Scientist: What surface does the binder cover on this target, the damage-inducible protein DinB from Terriglobus?

Colleague: A patch of histidines and hydrophobic side chains on helices, bordered by strands and loops. All structures and binding effects here are model predictions, untested by any assay.

Scientist: The target sequence is: MTIAEVLLCDFDSEAISTRRVLERVPDDKATWKPHEKSFALNHLAVHVASLPMFGMAILSTDVLDMATHKFPKYEFHTAEKLIEVAAGAGAELRTKLASMSDEELQAEWTLRFGEHVVTTGPKYVLYRTMFLNHLVHHRGQLTVYLRLLDVKVPGIFGPSADEPFGS

The starting minibinder is: SNFDGFSLYFLVEFFSDRLSAEAHDELMAAVERLMDAEDAEGGDEEEMEEAIEEIKEIASENPEEANEIIAEVANQ

Here is the predicted structure of the unmutated complex.
Amino acid sequence: MTIAEVLLCDFDSEAISTRRVLERVPDDKATWKPHEKSFALNHLAVHVASLPMFGMAILSTDVLDMATHKFPKYEFHTAEKLIEVAAGAGAELRTKLASMSDEELQAEWTLRFGEHVVTTGPKYVLYRTMFLNHLVHHRGQLTVYLRLLDVKVPGIFGPSADEPFGS
Amino acid sequence: SNFDGFSLYFLVEFFSDRLSAEAHDELMAAVERLMDAEDAEGGDEEEMEEAIEEIKEIASENPEEANEIIAEVANQ
């Protein structure tokens, strides 16, 4: 089993779960926060939807310099837009990942800001730790936002009160 | 600016294991304030500037390497 095959299995599973959460985001609660110090719904949802672009940057570059790099800004308007963003970025990432050899995925990748190294390591490690784990973490936060807004929460990694036998 | 709130969010997140819990929480709150100001119709430049200065102040009070980098980013 290649490194790419393992990572694709994880990505495909998480992409399904991510879509199921994003489709539930209410269109009319963009600025709602559970607490003064928490992210607004729109910022968290856009972050979840756009994280595959960071995954793509890990796969497609040797170095990402935060001093010069800009990620595209996405404005939250609707759940449909969030799904579109996630699906588009995810499809590009999936295509790139499927094309990569074990040698490419073991190649060193560096995140820096100017002369400062933020982190460095094998692409497959940083893809998991800096992209995929962050996606799962923030998606979990988003399901709590949905519950607090009285939105039905999908069963992710098991049942929820709204989906008692999972999906 | 060369950096928006979204880019600063990523940077603070990537440095999270090199920041104190207090500095991390304060920086994330200030980044959220910046992102709110950026989302205001036409952008709220005064609020954006205030949020950026808050980020720089928090970073300058915590002279760890991660905070120095965050302060440099906010100055861009």

Each trial mutates the binder's best design so far, the reference. Does p.Asp4Phe/p.Glu13Phe/p.Phe15Arg/p.Glu32Leu bind tighter, looser or the same?

Colleague: Looser, by prediction, with no reliable placement. Originally, Glu13 in the first helix hydrogen-bonds to target His47 and His138, while Glu32 in the second pairs with target Lys33 and bonds to His43 and the Ala40 backbone. Hydrophobic replacements cannot do that, though any of the four mutations could matter.

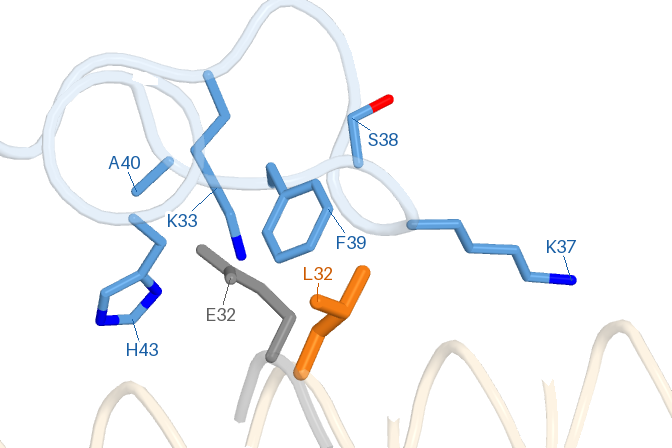
Binder p.Glu32Leu near target Lys33, Phe39 and His43, with the old side chain gray, the new orange and target residues blue. Dashes in these pictures mark polar contacts in a single prediction; the text follows the consensus of the predictions, so the two can differ.

Scientist: Does p.Phe3Tyr/p.Asp4Leu/p.Asp39Phe/p.Glu65Arg hold on as well as before?

Colleague: No, it is predicted to hold less well, and its pose is uncertain. Phe3, in the opening loop, lies against target Met66, Ala67 and Phe113, where a hydroxyl may be unwelcome. Phenylalanine also cannot keep binder Asp39's hydrogen bond to target His43.

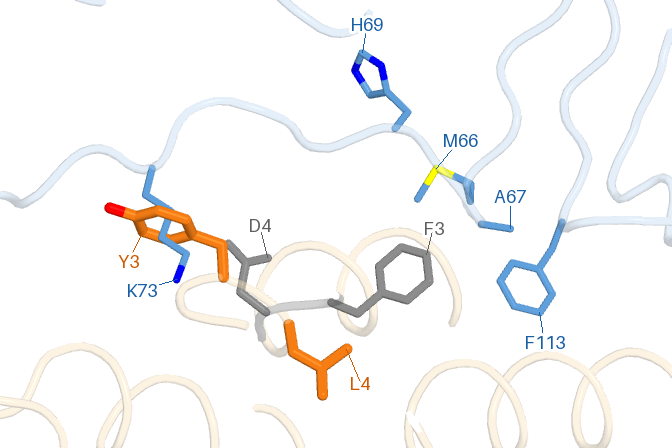
Binder p.Phe3Tyr/p.Asp4Leu, overlaid on the earlier pose, near target Met66, Lys73 and Phe113.

Scientist: Is complex formation favoured by p.Tyr9Met/p.Asp36Ser?

Colleague: Strongly favoured in the model, making this the reference. Met9 keeps tyrosine's packing on target Phe39 and His47 without its hydrogen bonds to His47 and His138. Ser36 gives up a salt bridge to target Lys33. Binder Glu13 now packs against target His47, so flexible methionine may let its neighbours settle, but neither mutation is isolated.

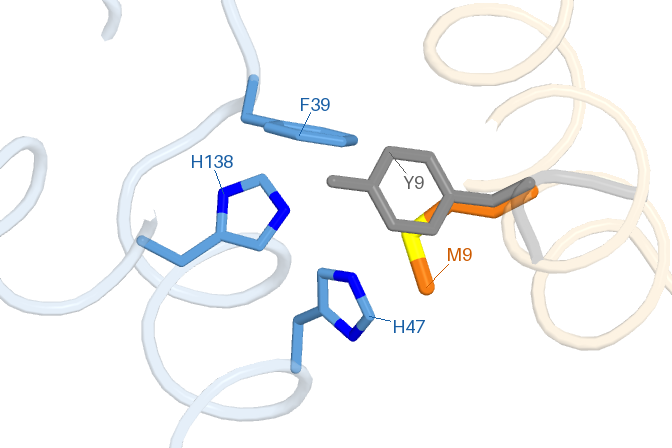
Binder p.Tyr9Met beside target Phe39, His47 and His138.

Scientist: Is p.Phe6Lys/p.Glu13Ile a better, worse or equivalent binder?

Colleague: A much worse one, as predicted, with no dependable pose. In the reference, Phe6 covers target Val46 and His47, and Glu13 hydrogen-bonds to target His47, His134 and His138. Putting charge on the former patch and hydrocarbon on the latter plausibly mismatches both.

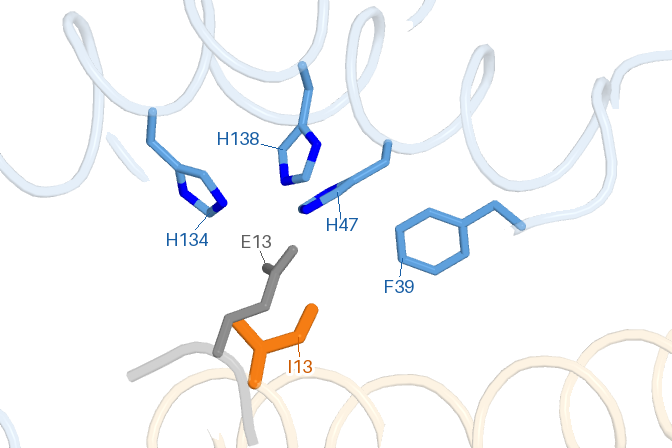
Binder p.Glu13Ile, overlaid on the earlier pose, near target His47, His134 and His138.

Scientist: Does p.Asp4Glu/p.Glu32Ile/p.Ser36Asn/p.Glu68Ser damage binding?

Colleague: It does; predicted binding suffers badly. Ile32 rests on target Ser38 and Phe39 without glutamate's polar bonds, and the other new residues make little or no contact. The binder shifts, pulling Phe3 off target Met66 and Phe6 off target Val46 and His47, which may contribute.

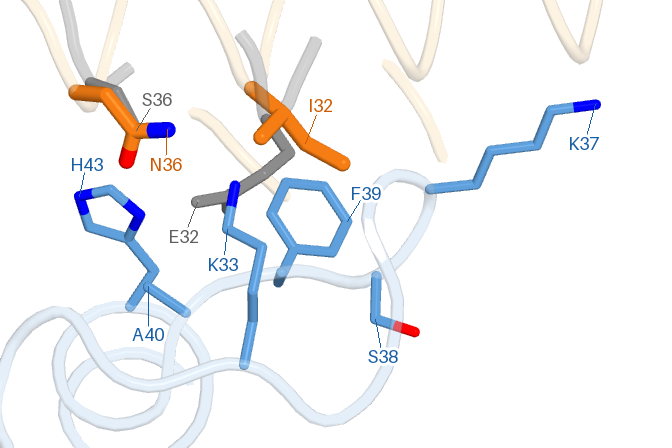
Binder p.Glu32Ile/p.Ser36Asn near target Lys33, Ser38, Phe39 and His43.

Scientist: Is p.Arg18Lys/p.Glu32Lys tolerated without loss of affinity?

Colleague: Yes, predicted affinity is about unchanged, and the reference stays. Lys18, in a loop, trades arginine's hydrogen bonds to the target's Val117 and Val118 backbone for packing on Val118. Lys32 loses glutamate's polar bonds but lies on target Ser38 and Phe39, while binder Asp39 gains packing on target His43. Those bonds seem dispensable here.

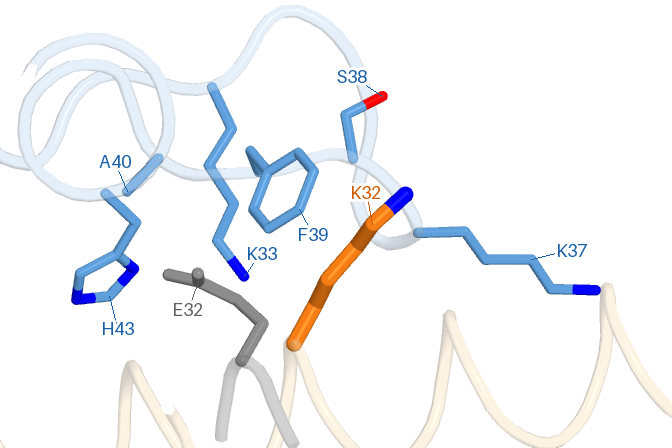
Binder p.Glu32Lys near target Lys33, Ser38 and Phe39.

Scientist: What is the verdict on p.Asp4Lys/p.Phe10Tyr/p.Glu32Lys?

Colleague: Much looser, the model says. Tyr10, in the first helix, keeps phenylalanine's neighbours, target His47, Leu51, Phe54 and Phe71, but brings a hydroxyl into that largely oily pocket. Lys4 loses aspartate's faint contact with target Lys73 and could repel it. The pose shifts, and since Lys32 was just tolerated, suspicion falls on the other two.

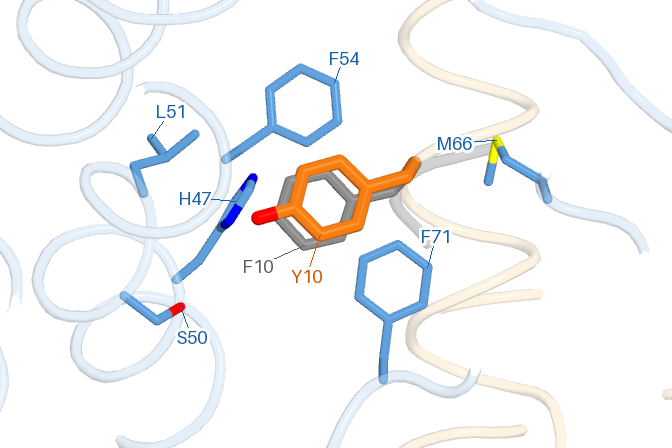
Binder p.Phe10Tyr among target His47, Leu51, Phe54 and Phe71.

Scientist: Does p.Phe15Tyr/p.Glu32Val grip the target as well as the reference?

Colleague: No, its predicted grip is weaker. Tyr15 still touches target Val118, while Val32 retains packing on target Phe39 but no polar bonds. Binder Phe6, Phe10 and Leu11 also lose contact with target Val46, Phe71 and Met66, respectively, suggesting a less snug first helix.

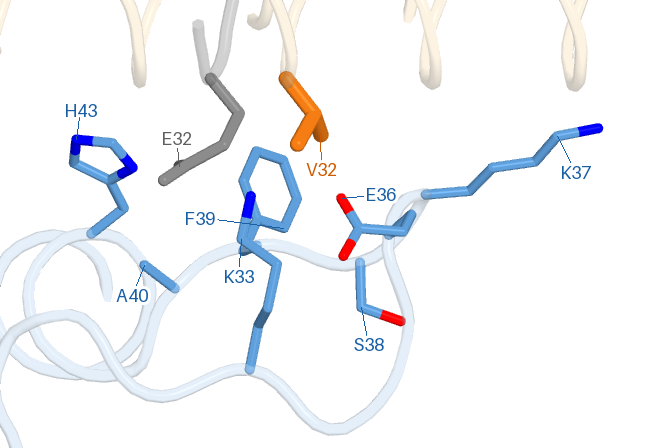
Binder p.Glu32Val near target Lys33, Ser38 and Phe39.

Scientist: Is the complex favoured or disfavoured by p.Phe10Met/p.Glu13Asp/p.Glu32Ser/p.Gln76Glu?

Colleague: Disfavoured, according to the prediction. Asp13 bonds only to target His138, apparently too short to reach all three histidines. Met10 exchanges target Leu51 and Phe71 for Met66, Ser32 hydrogen-bonds to target Lys33 and the Ser38 backbone, and Glu76 makes no lasting contact. Their effects cannot be separated.

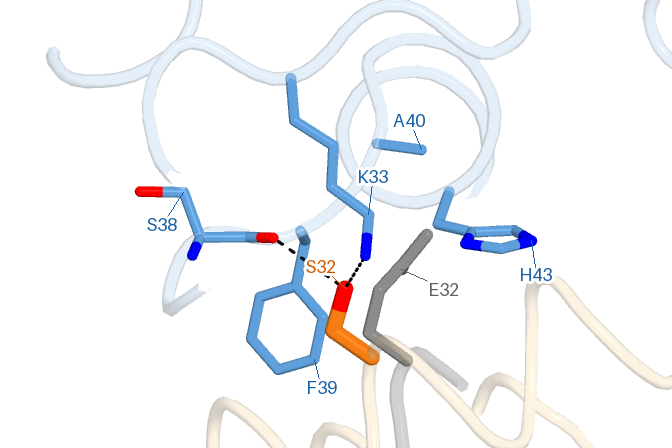
Binder p.Glu32Ser near target Lys33, Ser38 and Phe39.

Scientist: How would you evaluate p.Leu11Asp/p.Glu13Gln/p.Phe15Trp?

Colleague: As a far worse predicted binder, with no trustworthy pose. Aspartate puts charge where Leu11 meets target Met66, glutamine removes the charge facing the target's histidines, and tryptophan adds bulk where Phe15 meets target Val118. Any could be responsible.

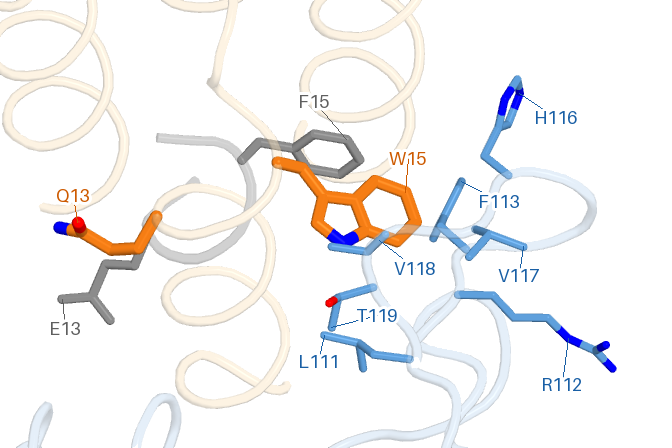
Binder p.Glu13Gln/p.Phe15Trp, overlaid on the earlier pose, with target Leu111, Phe113 and Val118.

Scientist: Does p.Glu32Asp/p.Val73Ala harm binding?

Colleague: It doesn't; predicted binding improves, and this becomes the reference. Asp32 preserves the salt bridge to target Lys33 and the hydrogen bonds to Ala40's backbone and His43. Ala73, in the fourth helix, still touches target Phe113. Shorter side chains may make the same key contacts more economically, though either could supply the gain.

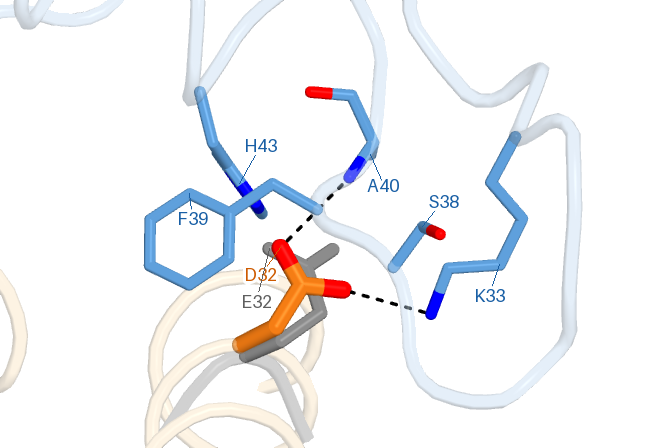
Binder p.Glu32Asp beside target Lys33, Ala40 and His43.

Scientist: Can the design take p.Phe15Leu/p.Asp32Glu without losing affinity?

Colleague: No, predicted affinity drops sharply and the placement becomes unreliable. Leucine shrinks the side chain facing target Val118, while glutamate lengthens the one bonded to target Lys33 and His43. Earlier references carried Glu32, so the contacts don't explain a loss this large.

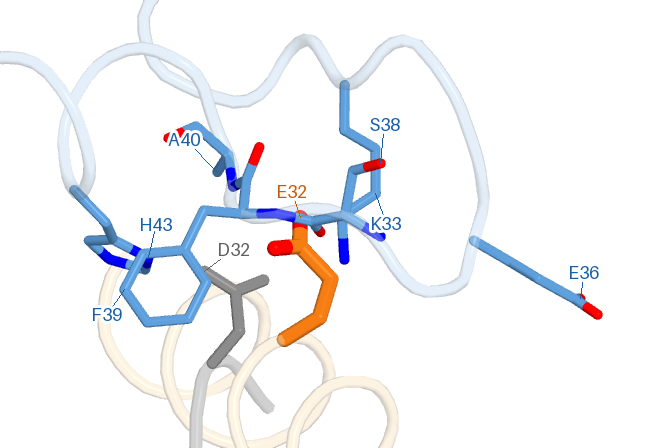
Binder p.Asp32Glu, overlaid on the earlier pose, near target Lys33, Ala40 and His43.

Scientist: And p.Phe6Tyr/p.Phe15Leu/p.Met28Leu: tighter, looser or the same?

Colleague: Tighter in the prediction, so all three carry forward. Position 6 moves from target Val46 and Phe71 to Lys73, a more polar neighbour that may suit tyrosine. Leu28 only grazes target Phe39, where methionine packed, and binder Leu11 gains target Phe113. Leu15 keeps target Val118, so that leucine is not harmful in every setting.

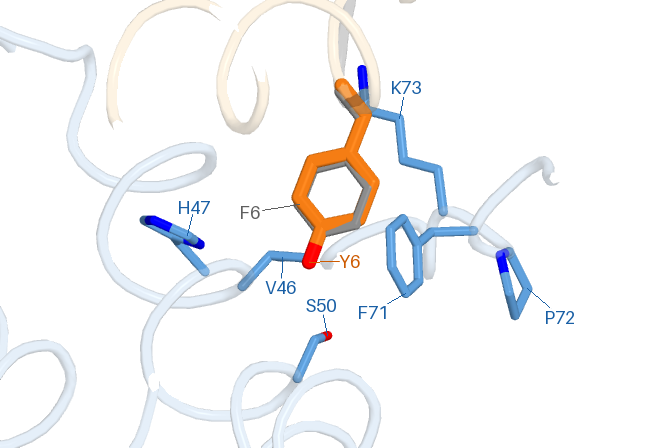
Binder p.Phe6Tyr near target Val46, Phe71 and Lys73.

Scientist: Does p.Glu13Leu/p.Gln76His hold on equally well?

Colleague: No, it is expected to hold less well. Leu13 touches target His47 and His138 but forfeits all of glutamate's hydrogen bonds. Terminal His76 gains a bond to the target's Ala67 backbone and packs on Phe113, which apparently cannot compensate.

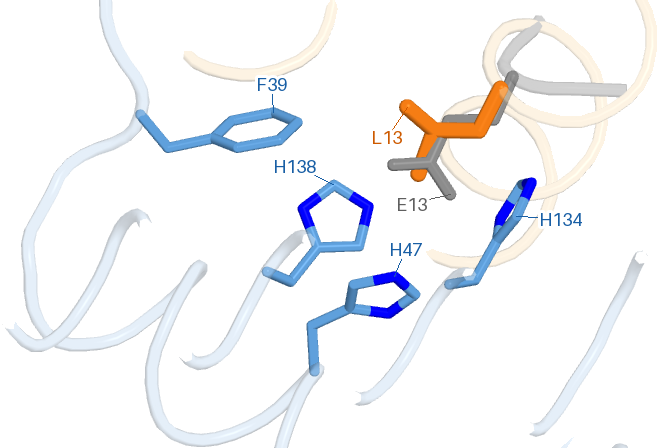
Binder p.Glu13Leu among target His47, His134 and His138.

Scientist: Does p.Phe3Met/p.Phe10Met/p.Glu26Asp/p.Glu72Ala favour complex formation?

Colleague: It does in the model, giving a new reference. Met3 keeps target Met66 and Phe113, while Ala72 largely withdraws from Phe113. Met10 retains target Phe54 and Phe71 but leaves Leu51 and His47, and binder Tyr6 now hydrogen-bonds to that histidine. Asp26 forms a salt bridge with target Lys37, where glutamate had no stable contact. Credit cannot be assigned, and Met10 also appeared in a weaker variant.

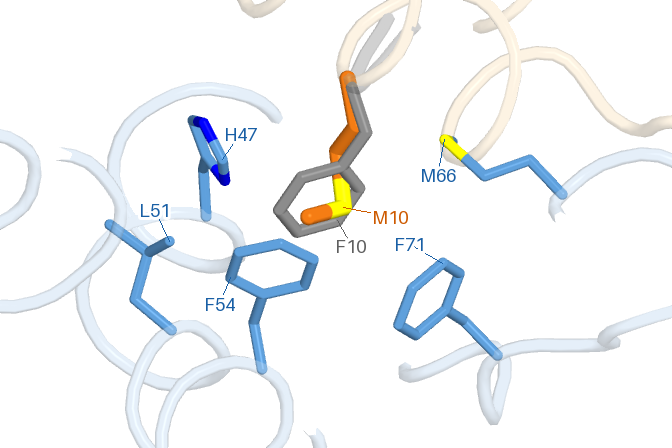
Binder p.Phe10Met near target His47, Phe54 and Phe71.

Scientist: Which design is best overall?

Colleague: That one, predicted to bind far better than the start, with a confident interface: SNMDGYSLMMLVEFLSDRLSAEAHDDLLAAVDRLMSAEDAEGGDEEEMEEAIEEIKEIASENPEEANEIIAAAANQ

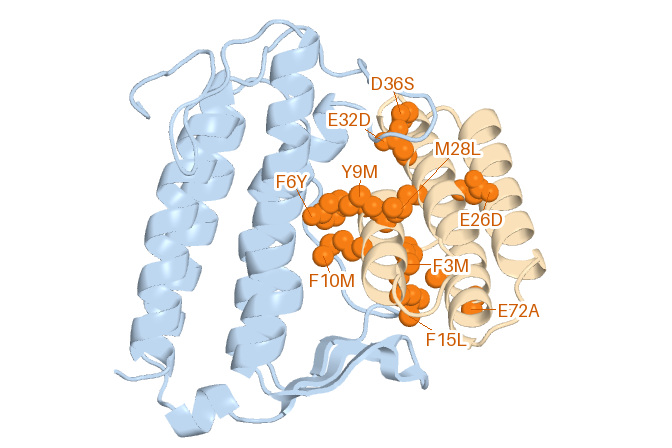
The final complex, target pale blue and binder pale orange, with side chains that differ from the start as orange spheres.

Scientist: So what does this target want from a binder?

Colleague: The predictions favour glutamate at binder position 13, bonding to target His47, His134 and His138. Every variant replacing it fared worse, although each had other mutations too.

Around it they favour hydrophobic side chains: Met9 on target Phe39 and His47, Met10 on target Phe54 and Phe71, Leu11 on target Met66, and Leu15 on target Val118. Phe14, never varied, packs against target Phe54, Leu111 and Met130, while binder Met3, Ile69 and Ala73 surround target Phe113. Tyr6 adds a hydrogen bond to target His47.

On the second helix, they favour aspartates at binder positions 26, 32 and 39, meeting target Lys37, Lys33 and His43, respectively, though position 32 can tolerate lysine. Variants with charge at binder positions 6 or 11, tyrosine at 3 or 10, or a branched hydrophobic residue at 32 all had weaker predicted binding, so those are best avoided, even though none was tried alone.